# An antibody Fv against a Rho termination factor N-terminal domain-containing protein

The target, from Paenibacillaceae: MIVTPNLIAVNHNGHRYVPGEEFEIDRAGYARIAGHLDVIDDEDKPAAEKPLEKQSVAELKAYAELHNIDLGDADKKPAILAAILAAQQAGGAPNGGTGDGDQQ

The starting heavy (HC) and light (LC) chains, each numbered sequentially: VH: QVQLVETGGGLVQPGGSLRLSCEASEIPISEYVMTWVRQAPGKGLEWVSLITKSGIVILSDSLKGRFTVSRDNSKNTMNLEMNSLRAGDTAVYYCARLGRNGRMALDVWGQGTTVTVSS VL: AIQLTQSPSSLSASVGDRVTITCQATHDIRGYLNWYQQKPGKAPKLLIYDASRLATGVPSRFSGSGFGTTFTFTISSLQPEDIATYFCHQTQGLYQIFGPGTKVEIK

The two are predicted to dock like this:
């Protein structure tokens, strides 16, 4: 991953870097001093949110619950994924819906 | 009035364990996606976990293996069990409810409970 | 995970001023963006959901706009009670990510 110091200079592998100077650091090194660094480029991001196709059945079911997607009888990954993708194509994203969840 | 109340915070040594509870009033907790969110002193909000209506738990990647979430519908509570605690886990821990029926936002928050991890 | 940035990190303005805060997402989150107010020592409070919709009981001086990756939160006329930190929050994915916050103070 490529980083730069955010406020004060940092030392890494015997080299001093000032804010604005970019350098490469591994995730272990980043974790030790992350509070002093801004991330410029992270080709090896930690297990971030995967594309839907790569999510587990449990993750896809949780996704459907969060987005109020009815899975019907779908129980296997291909059917669950197809139901989610169909709901997204039907314009399931909020862009001005009623917005009424629970009344308080 | 819908209320969420967190309990179980306190002072604990590194490597220790704590169990937090979130009790809901006026709503069945099982009808909502419920979340844990934490805030270290002087820092921003960090999402910890959620539990879905059907009971599926999703944890932040950095906390897997150390924290677990459960729900007890008979007590109307959600719990956060924290193990192998570190100084970086020092925070106020909030429970919050995700709205339903198209409102995908944390519309009810508890007051928070403070966890301090210090030697 | 989808990351959020906010600008500015802090600001100071006079009562009656128009205040604008920007939230940027690393990925398209459509309209799945919310705004919260947190006063010192208190829990966050929902102000804006679905990018632009006011939560119940929130004063009309608060507004939000945006779609995709860039979102704006506005206080049309800053009041003394608006001293707080403001956070954006995305719900497009499973991970409920928050922005780093913007601290608003009165001059």
């Amino acid at each position: 991953m490529i980083v730069t110091p955010n406020l004060i200079a940092v030392n890494h592998n015997g080299h001093r870097y000032v804010p604005g100077e970019e350098f490469e650091i591994d995730r272990a090194g980043y974790a030790r001093i992350a509070g002093h660094l801004d991330v410029i480029d992270d080709e090896d991001k930690p297990a971030a949110e995967k594309p839907l196709e790569k999510q587990s059945v449990a993750e896809l079911k949780a996704y459907a619950e969060l987005h109020n997607i009815d899975l019907g009888d779908a129980d296997k990954k291909p059917a669950i994924l197809a139901a989610i993708l169909a709901a997204q194509q039907a314009g399931g994203a909020p862009n001005g819906g009623t917005g009424d969840g629970d009344q308080q | 009035q819908v209320q969420l109340v967190e309990t179980g915070g306190g002072l604990v040594q590194p490597g220790g364990s704590l169990r937090l509870s979130c009790e809901a009033s006026e709503i069945p907790i099982s009808e909502y996606v419920m979340t844990w969110v934490r805030q270290a002193p002087g820092k921003g909000l960090e999402w910890v976990s959620l539990i879905t209506k059907s009971g599926i738990v999703i944890l932040s990647d950095s906390l897997k293996g150390r924290f677990t979430v459960s729900r007890d519908n008979s007590k109307n509570t959600m719990n956060l069990e924290m193990n192998s605690l570190r100084a970086g886990d020092t925070a106020v821990y909030y429970c919050a409810r995700l709205g339903r029926n198209g409102r995908m936002a944390l519309d009810v928050w508890g007051q928070g409970t403070t966890v301090t991890v210090s030697s | 995970a989808i990351q959020l940035t906010q600008s500015p990190s802090s600001l100071s303005a006079s009562v009656g001023d128009r205040v604008t805060i920007t939230c940027q997402a690393t990925h398209d989150i459509r309209g799945y963006l919310n705004w919260y107010q947190q006063k010192p020592g208190k829990a966050p409070k929902l102000l804006i959901y679905d990018a632009s919709r006011l939560a119940t009981g929130v004063p009309s001086r608060f507004s939000g706009s945006g779609f995709g990756t860039t979102f704006t939160f506005t206080i049309s006329s800053l009041q003394p009670e608006d001293i707080a930190t403001y956070f954006c929050h995305q719900t497009q994915g499973l991970y409920q990510i928050f922005g780093p916050g913007t601290k608003v103070e009165i001059k």

Every structure and outcome here was computed, and none was measured experimentally.

## Around target Leu66 and His67

We began with HC Y32L + R97Y. HC Tyr32 only grazed target Asp102, and HC Arg97 had no stable contact. The design ranked about the same, so the starting sequence remained the parent, our running best. Neither new side chain engaged the target.

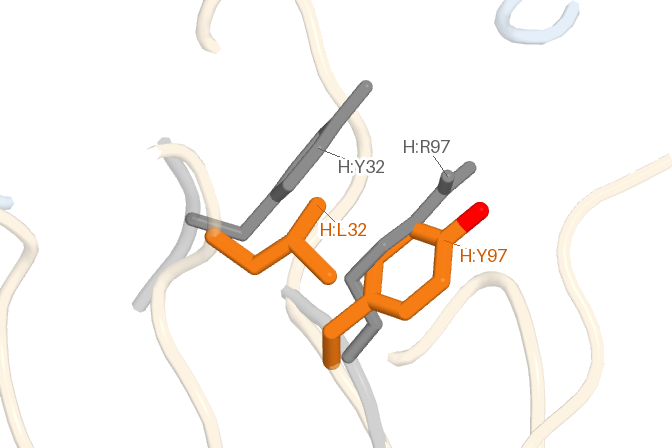
HC Y32L + R97Y, with no target residue near enough to draw; close-ups show old side chains gray, new ones orange and target residues blue. In every panel, a dashed line is a polar contact in that particular model; the text follows the consensus of the predictions, so the two can differ.

Next came HC M104G + LC Q92F. In CDR-H3, Met104 lay against target Leu66 and His67; in CDR-L3, Gln92 made a backbone hydrogen bond to His67. The pair ranked better and became the parent. HC Gly104 bonded backbone to backbone with target Leu66, HC Leu98 settled against that leucine, and LC Phe92's backbone bonded to target Tyr63. Removing a side chain may have let CDR-H3 approach more closely, though either replacement could have contributed.

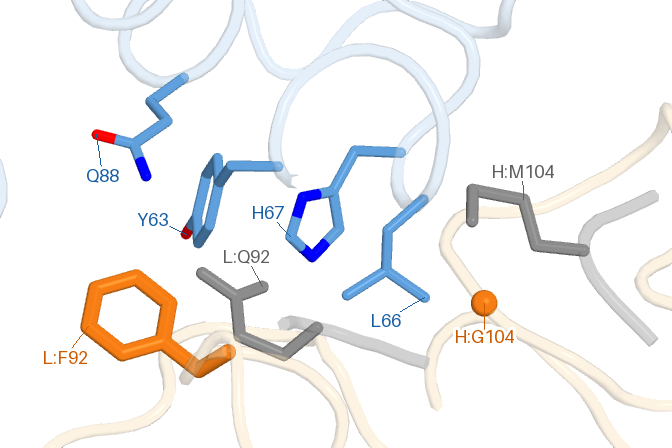
HC M104G + LC Q92F with target Tyr63, Leu66, His67 and Gln88.

In LC Y32N + Y95E, the first tyrosine had rested on target His67 and the second had brushed Glu59. The ranking held level, and the parent stayed. LC Asn32 scarcely reached the histidine, while LC Glu95 gained packing and a backbone hydrogen bond with target Glu49. Loss and gain perhaps cancelled.

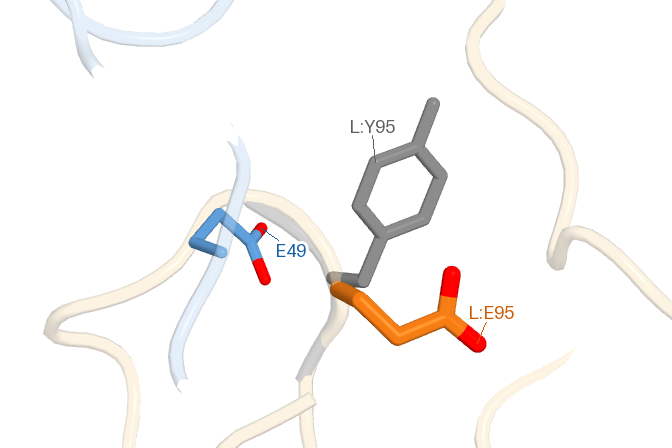
LC Y95E with target Glu49.

## The heavy-chain loops and their light-chain neighbours

HC T52Y replaced a CDR-H2 threonine that sat against target Ala62 and Glu65 and hydrogen-bonded to the glutamate. It underperformed badly in silico. Tyrosine touched both residues, but that bond vanished, as did HC Ser54's bond to Glu65 and HC Ile58's contact with Ala62. The ring was probably too bulky for this spot against the helix.

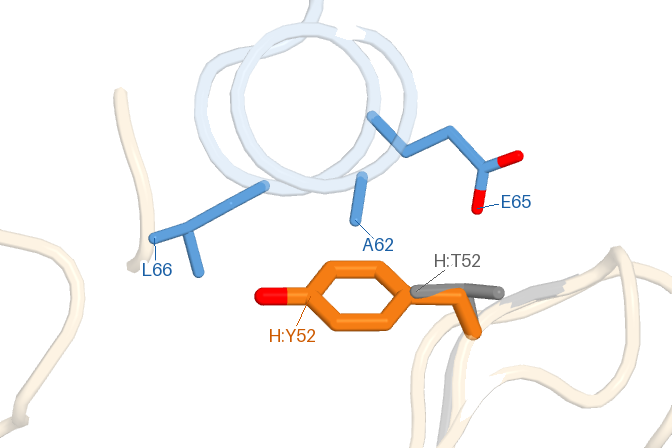
HC T52Y with target Ala62, Glu65 and Leu66.

Then came HC R103L + LC F92T, where the arginine leaned on target His67 and the phenylalanine's backbone bonded to target Tyr63. The modelled interface deteriorated. LC Thr92 kept its bond, but HC Leu103 hardly met the target, and HC Gly99 lost its bond to target Asn68. The arginine's reach may have mattered, although it was not tested alone.

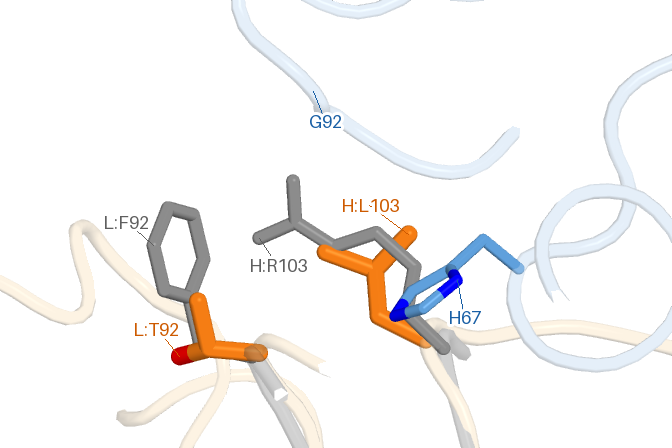
HC R103L + LC F92T with target His67 and Gly92.

HC G102Y + LC T91Q changed residues whose backbones bonded to target Asn68 and His67, respectively. This step ranked worse. LC Gln91 preserved its bond, whereas HC Tyr102 lost contact and the backbone bonds from HC Gly99 and Gly104 disappeared. Either larger side chain could have displaced CDR-H3.

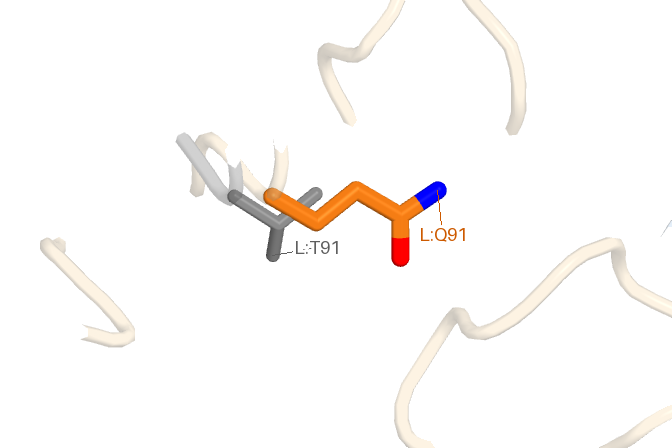
LC T91Q, with no target residue within drawing range.

With HC R103I + G104W, we replaced the arginine on target His67 and the glycine bonded to target Leu66. Binding was predicted to be weaker. HC Ile103 moved to target Gln103, and HC Trp104 covered target Leu66, Asn68 and Pro94, but the backbone bond and HC Leu98's packing were gone. Added bulk apparently could not substitute for a close fit.

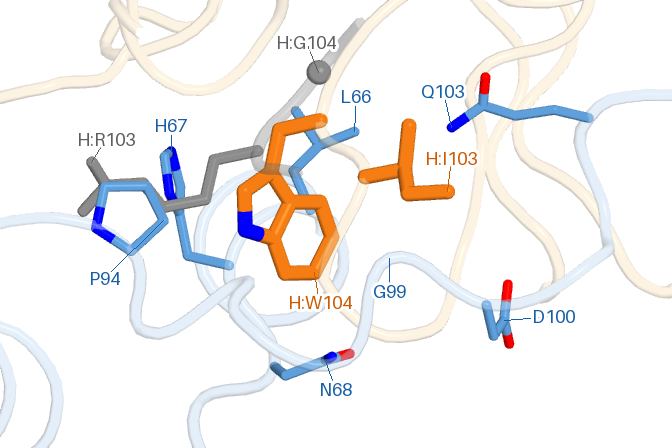
HC R103I + G104W with target residues including Leu66, His67, Asn68, Pro94 and Gln103.

HC G102T revisited the glycine whose backbone bonded to target Asn68. The ranking was essentially unchanged, and the parent was kept. Threonine made the same bond, suggesting room for a small side chain.

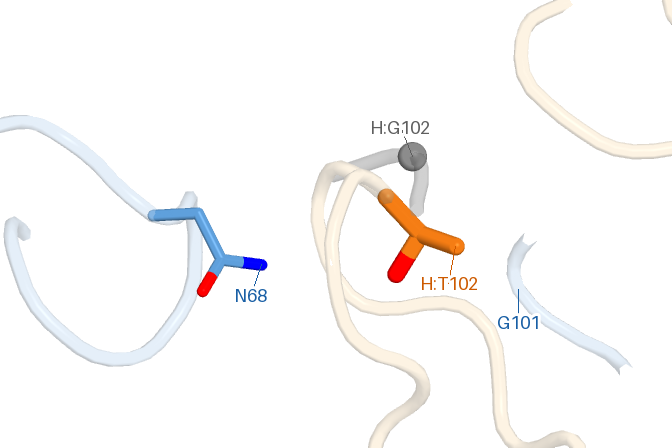
HC G102T with target Asn68 and Gly101.

## The helix face from target Glu59 to Asn68

HC T52R + LC L94V altered the threonine bonded to target Glu65 and a CDR-L3 leucine nestled against target Glu59, Ala62 and Tyr63. The pair underperformed in silico. HC Arg52 formed a salt bridge with Glu65, yet HC Ser54 and Ile58 lost the same contacts as with tyrosine, again suggesting crowding. The shorter LC Val94 touched target Leu66 instead of its former partners, so it may share the blame.

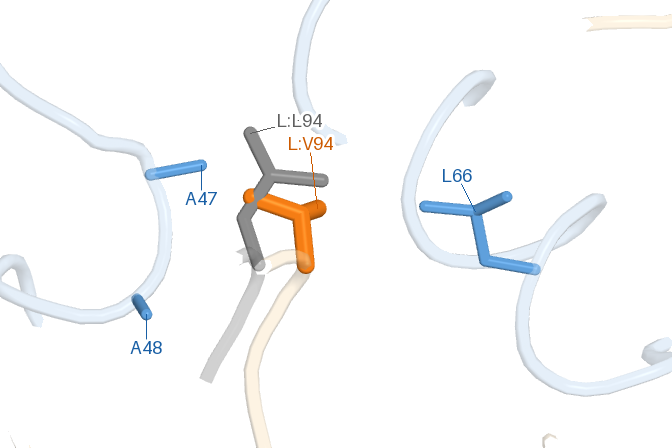
LC L94V with target Ala47, Ala48 and Leu66.

The next step, HC I58Y + LC Y32H, replaced an isoleucine on target Ala62 and the tyrosine on target His67. It ranked far worse. The complex could not be placed reliably, leaving no contacts to explain why.

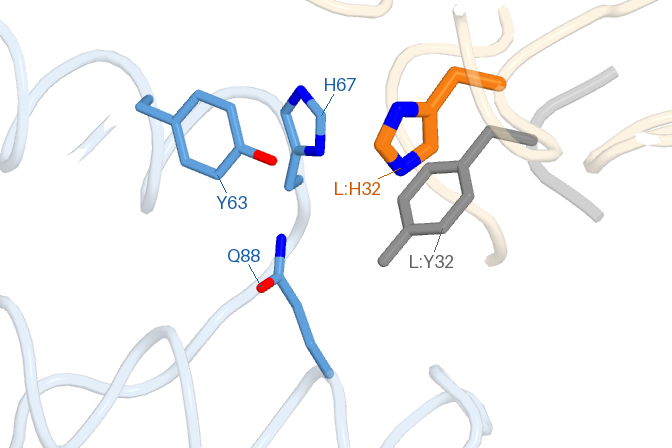
LC Y32H with target Tyr63, His67 and Gln88.

HC G99I + R100H changed CDR-H3 residues that both made backbone hydrogen bonds to target Asn68. The design ranked much like the parent and was not adopted. Both bonds were lost, along with HC Gly102's, while HC Ile56 gained target Ala62 and LC Arg30 bonded to the backbone of target Gln88. The Asn68 bonds therefore seemed replaceable.

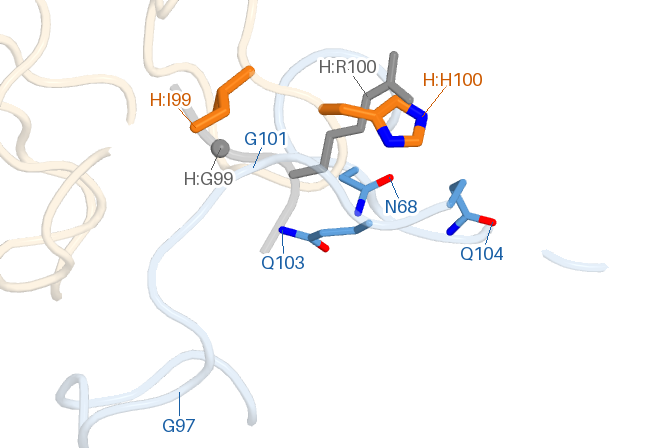
HC G99I + R100H with target Asn68, Gly97, Gly101, Gln103 and Gln104.

## The light-chain loops and the CDR-H3 edge

LC G31D + A55H changed positions in CDR-L1 and CDR-L2 that had no lasting target contact. It outperformed the parent in silico and took its place. LC Asp31 just brushed target Gly91, LC His55 stayed clear, and LC Arg30 bonded to the backbone of target Gln88. That bond had also appeared in designs that did not improve, so the contacts left this gain largely unexplained.

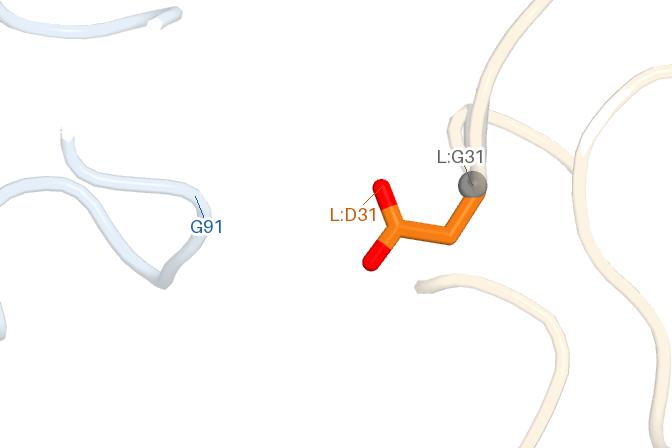
LC G31D with target Gly91.

LC L94M returned to the leucine lying on target Glu59, Ala62 and Tyr63. The modelled interface deteriorated. Methionine extended to target Glu49 and Gln55 but, like valine, gave up Ala62. Leucine's length and branching probably suited this patch better than either.

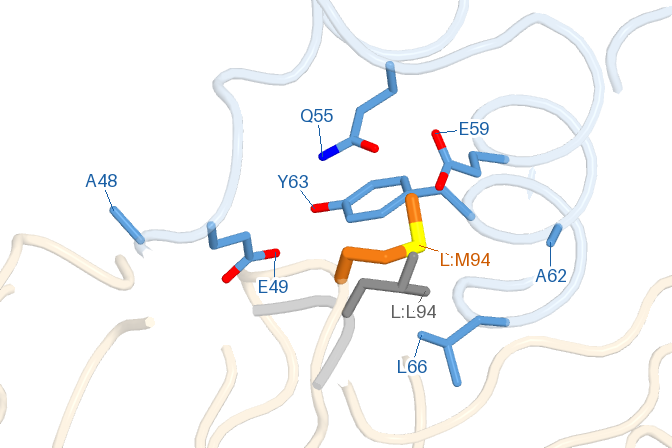
LC L94M with target residues including Glu49, Gln55, Glu59, Ala62 and Tyr63.

In HC L98D + R103Y, the outgoing side chains covered target Leu66 and His67, respectively. The ranking fell sharply. The Fv adopted a different pose, with HC Asp98 off the target and HC Tyr103 only skimming target Asn68. A carboxylate is a poor partner for leucine, which may explain part of the loss, but the His67 packing disappeared too.

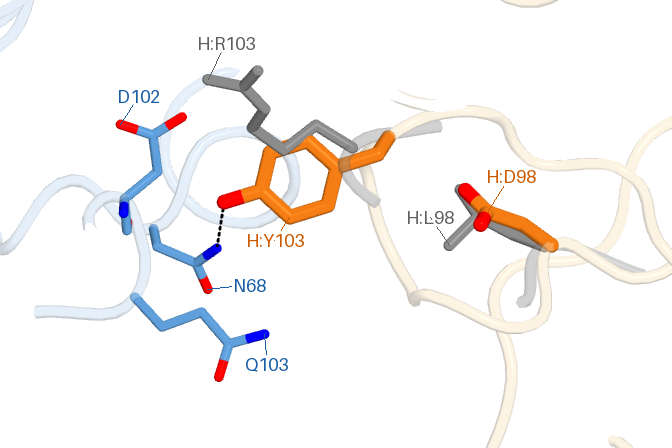
HC L98D + R103Y with target Asn68, Asp102 and Gln103.

HC I58M + LC Y95W replaced the isoleucine on target Ala62 and a tyrosine then resting on target Ala48. This design was predicted to bind more weakly. HC Met58 reached target Glu59 as well as Ala62, and LC Trp95 lay on target Ala47 and Glu49, but LC Leu94 lost Ala62. Either newcomer may have nudged that leucine aside.

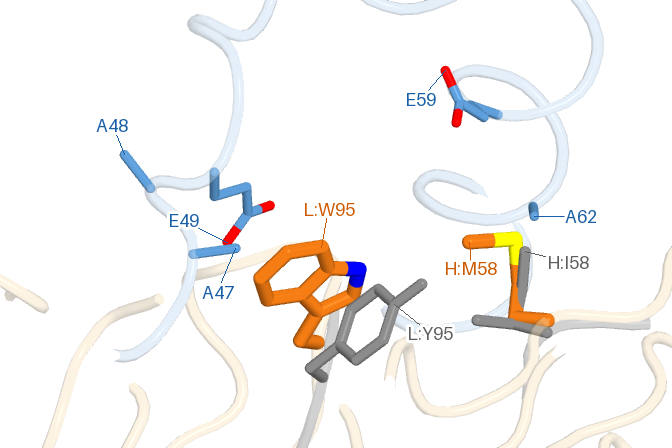
HC I58M + LC Y95W with target Ala47, Ala48, Glu49, Glu59 and Ala62.

HC G104D changed only the glycine whose backbone bonded to target Leu66. It ranked worse. Aspartate scarcely touched that leucine, and both the bond and HC Leu98's packing were lost. Methionine and tryptophan had lacked these contacts too, suggesting that a side chain here obstructed the close approach.

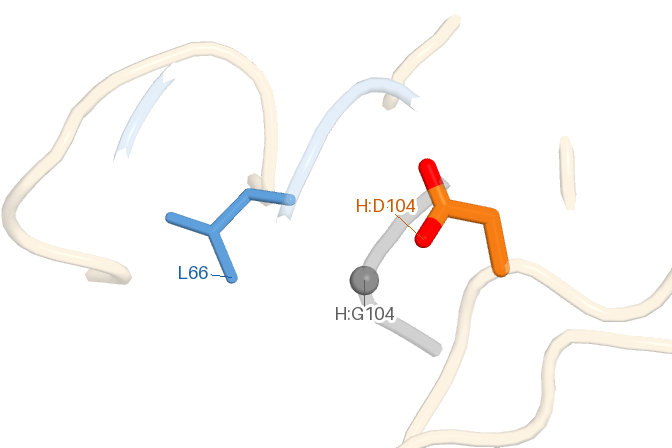
HC G104D with target Leu66.

LC G93N replaced a CDR-L3 glycine in glancing contact with target Tyr63 and Leu66. The modelled interface improved, and this design was kept. LC Asn93 itself touched the target only lightly, but LC Tyr95 now hydrogen-bonded to target Glu59, and LC Gln96 met target Leu66. The benefit was probably indirect, through a reseating of the loop.

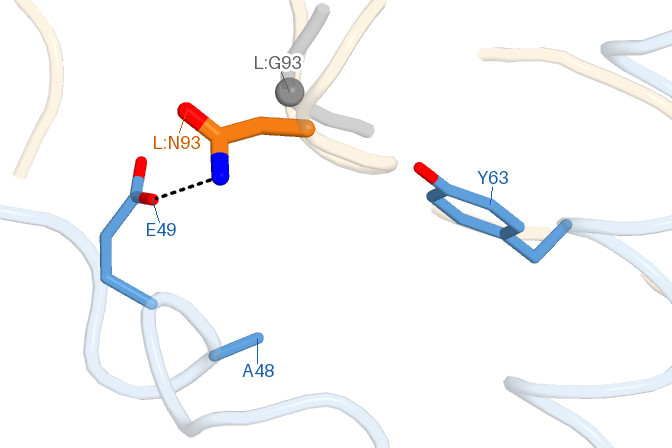
LC G93N with target Ala48, Glu49 and Tyr63.

## The interface as a whole

That design was the best overall, carrying HC M104G and LC G31D + A55H + Q92F + G93N. It ranked far better than the start, with moderate confidence in its predicted interface.

Its sequence: VH: QVQLVETGGGLVQPGGSLRLSCEASEIPISEYVMTWVRQAPGKGLEWVSLITKSGIVILSDSLKGRFTVSRDNSKNTMNLEMNSLRAGDTAVYYCARLGRNGRGALDVWGQGTTVTVSS VL: AIQLTQSPSSLSASVGDRVTITCQATHDIRDYLNWYQQKPGKAPKLLIYDASRLHTGVPSRFSGSGFGTTFTFTISSLQPEDIATYFCHQTFNLYQIFGPGTKVEIK

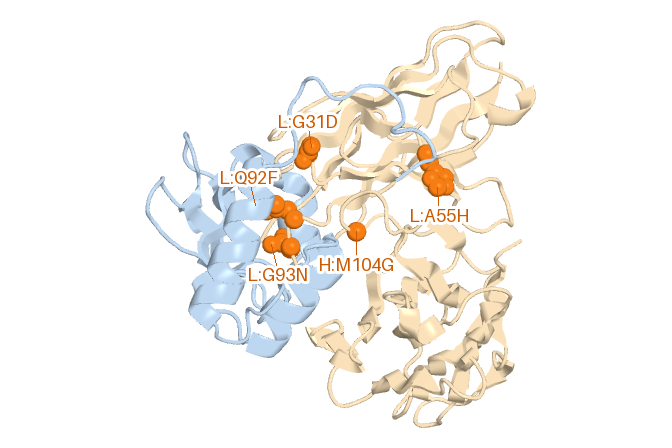
The final complex, with the target pale blue, the binder pale orange and side chains differing from the start as orange spheres.

The predictions favored a close fit along the target helix from Ala58 to His67. Target Glu65 was best served by small hydroxyl-bearing residues, HC Thr52 and Ser54. Target Ala62 suited branched hydrophobic side chains, HC Ile58 and LC Leu94, the latter also covering target Glu59 and Tyr63. Target Leu66 suited hydrophobic HC Leu98, with glycine at HC 104 allowing a backbone hydrogen bond.

At target His67, the preferred designs kept the long HC Arg103 and aromatic LC Tyr32, though neither was tested alone. In CDR-L3, they had backbone bonds from LC Thr91 and Phe92, and asparagine rather than glycine at LC 93.

The predictions argued against bulk at HC 52, side chains at HC 104, shorter or unbranched substitutes for LC Leu94 and, less certainly, charge at HC 98. Above all, they disfavored reaching for the target's surrounding loops at the expense of the fit on its helix.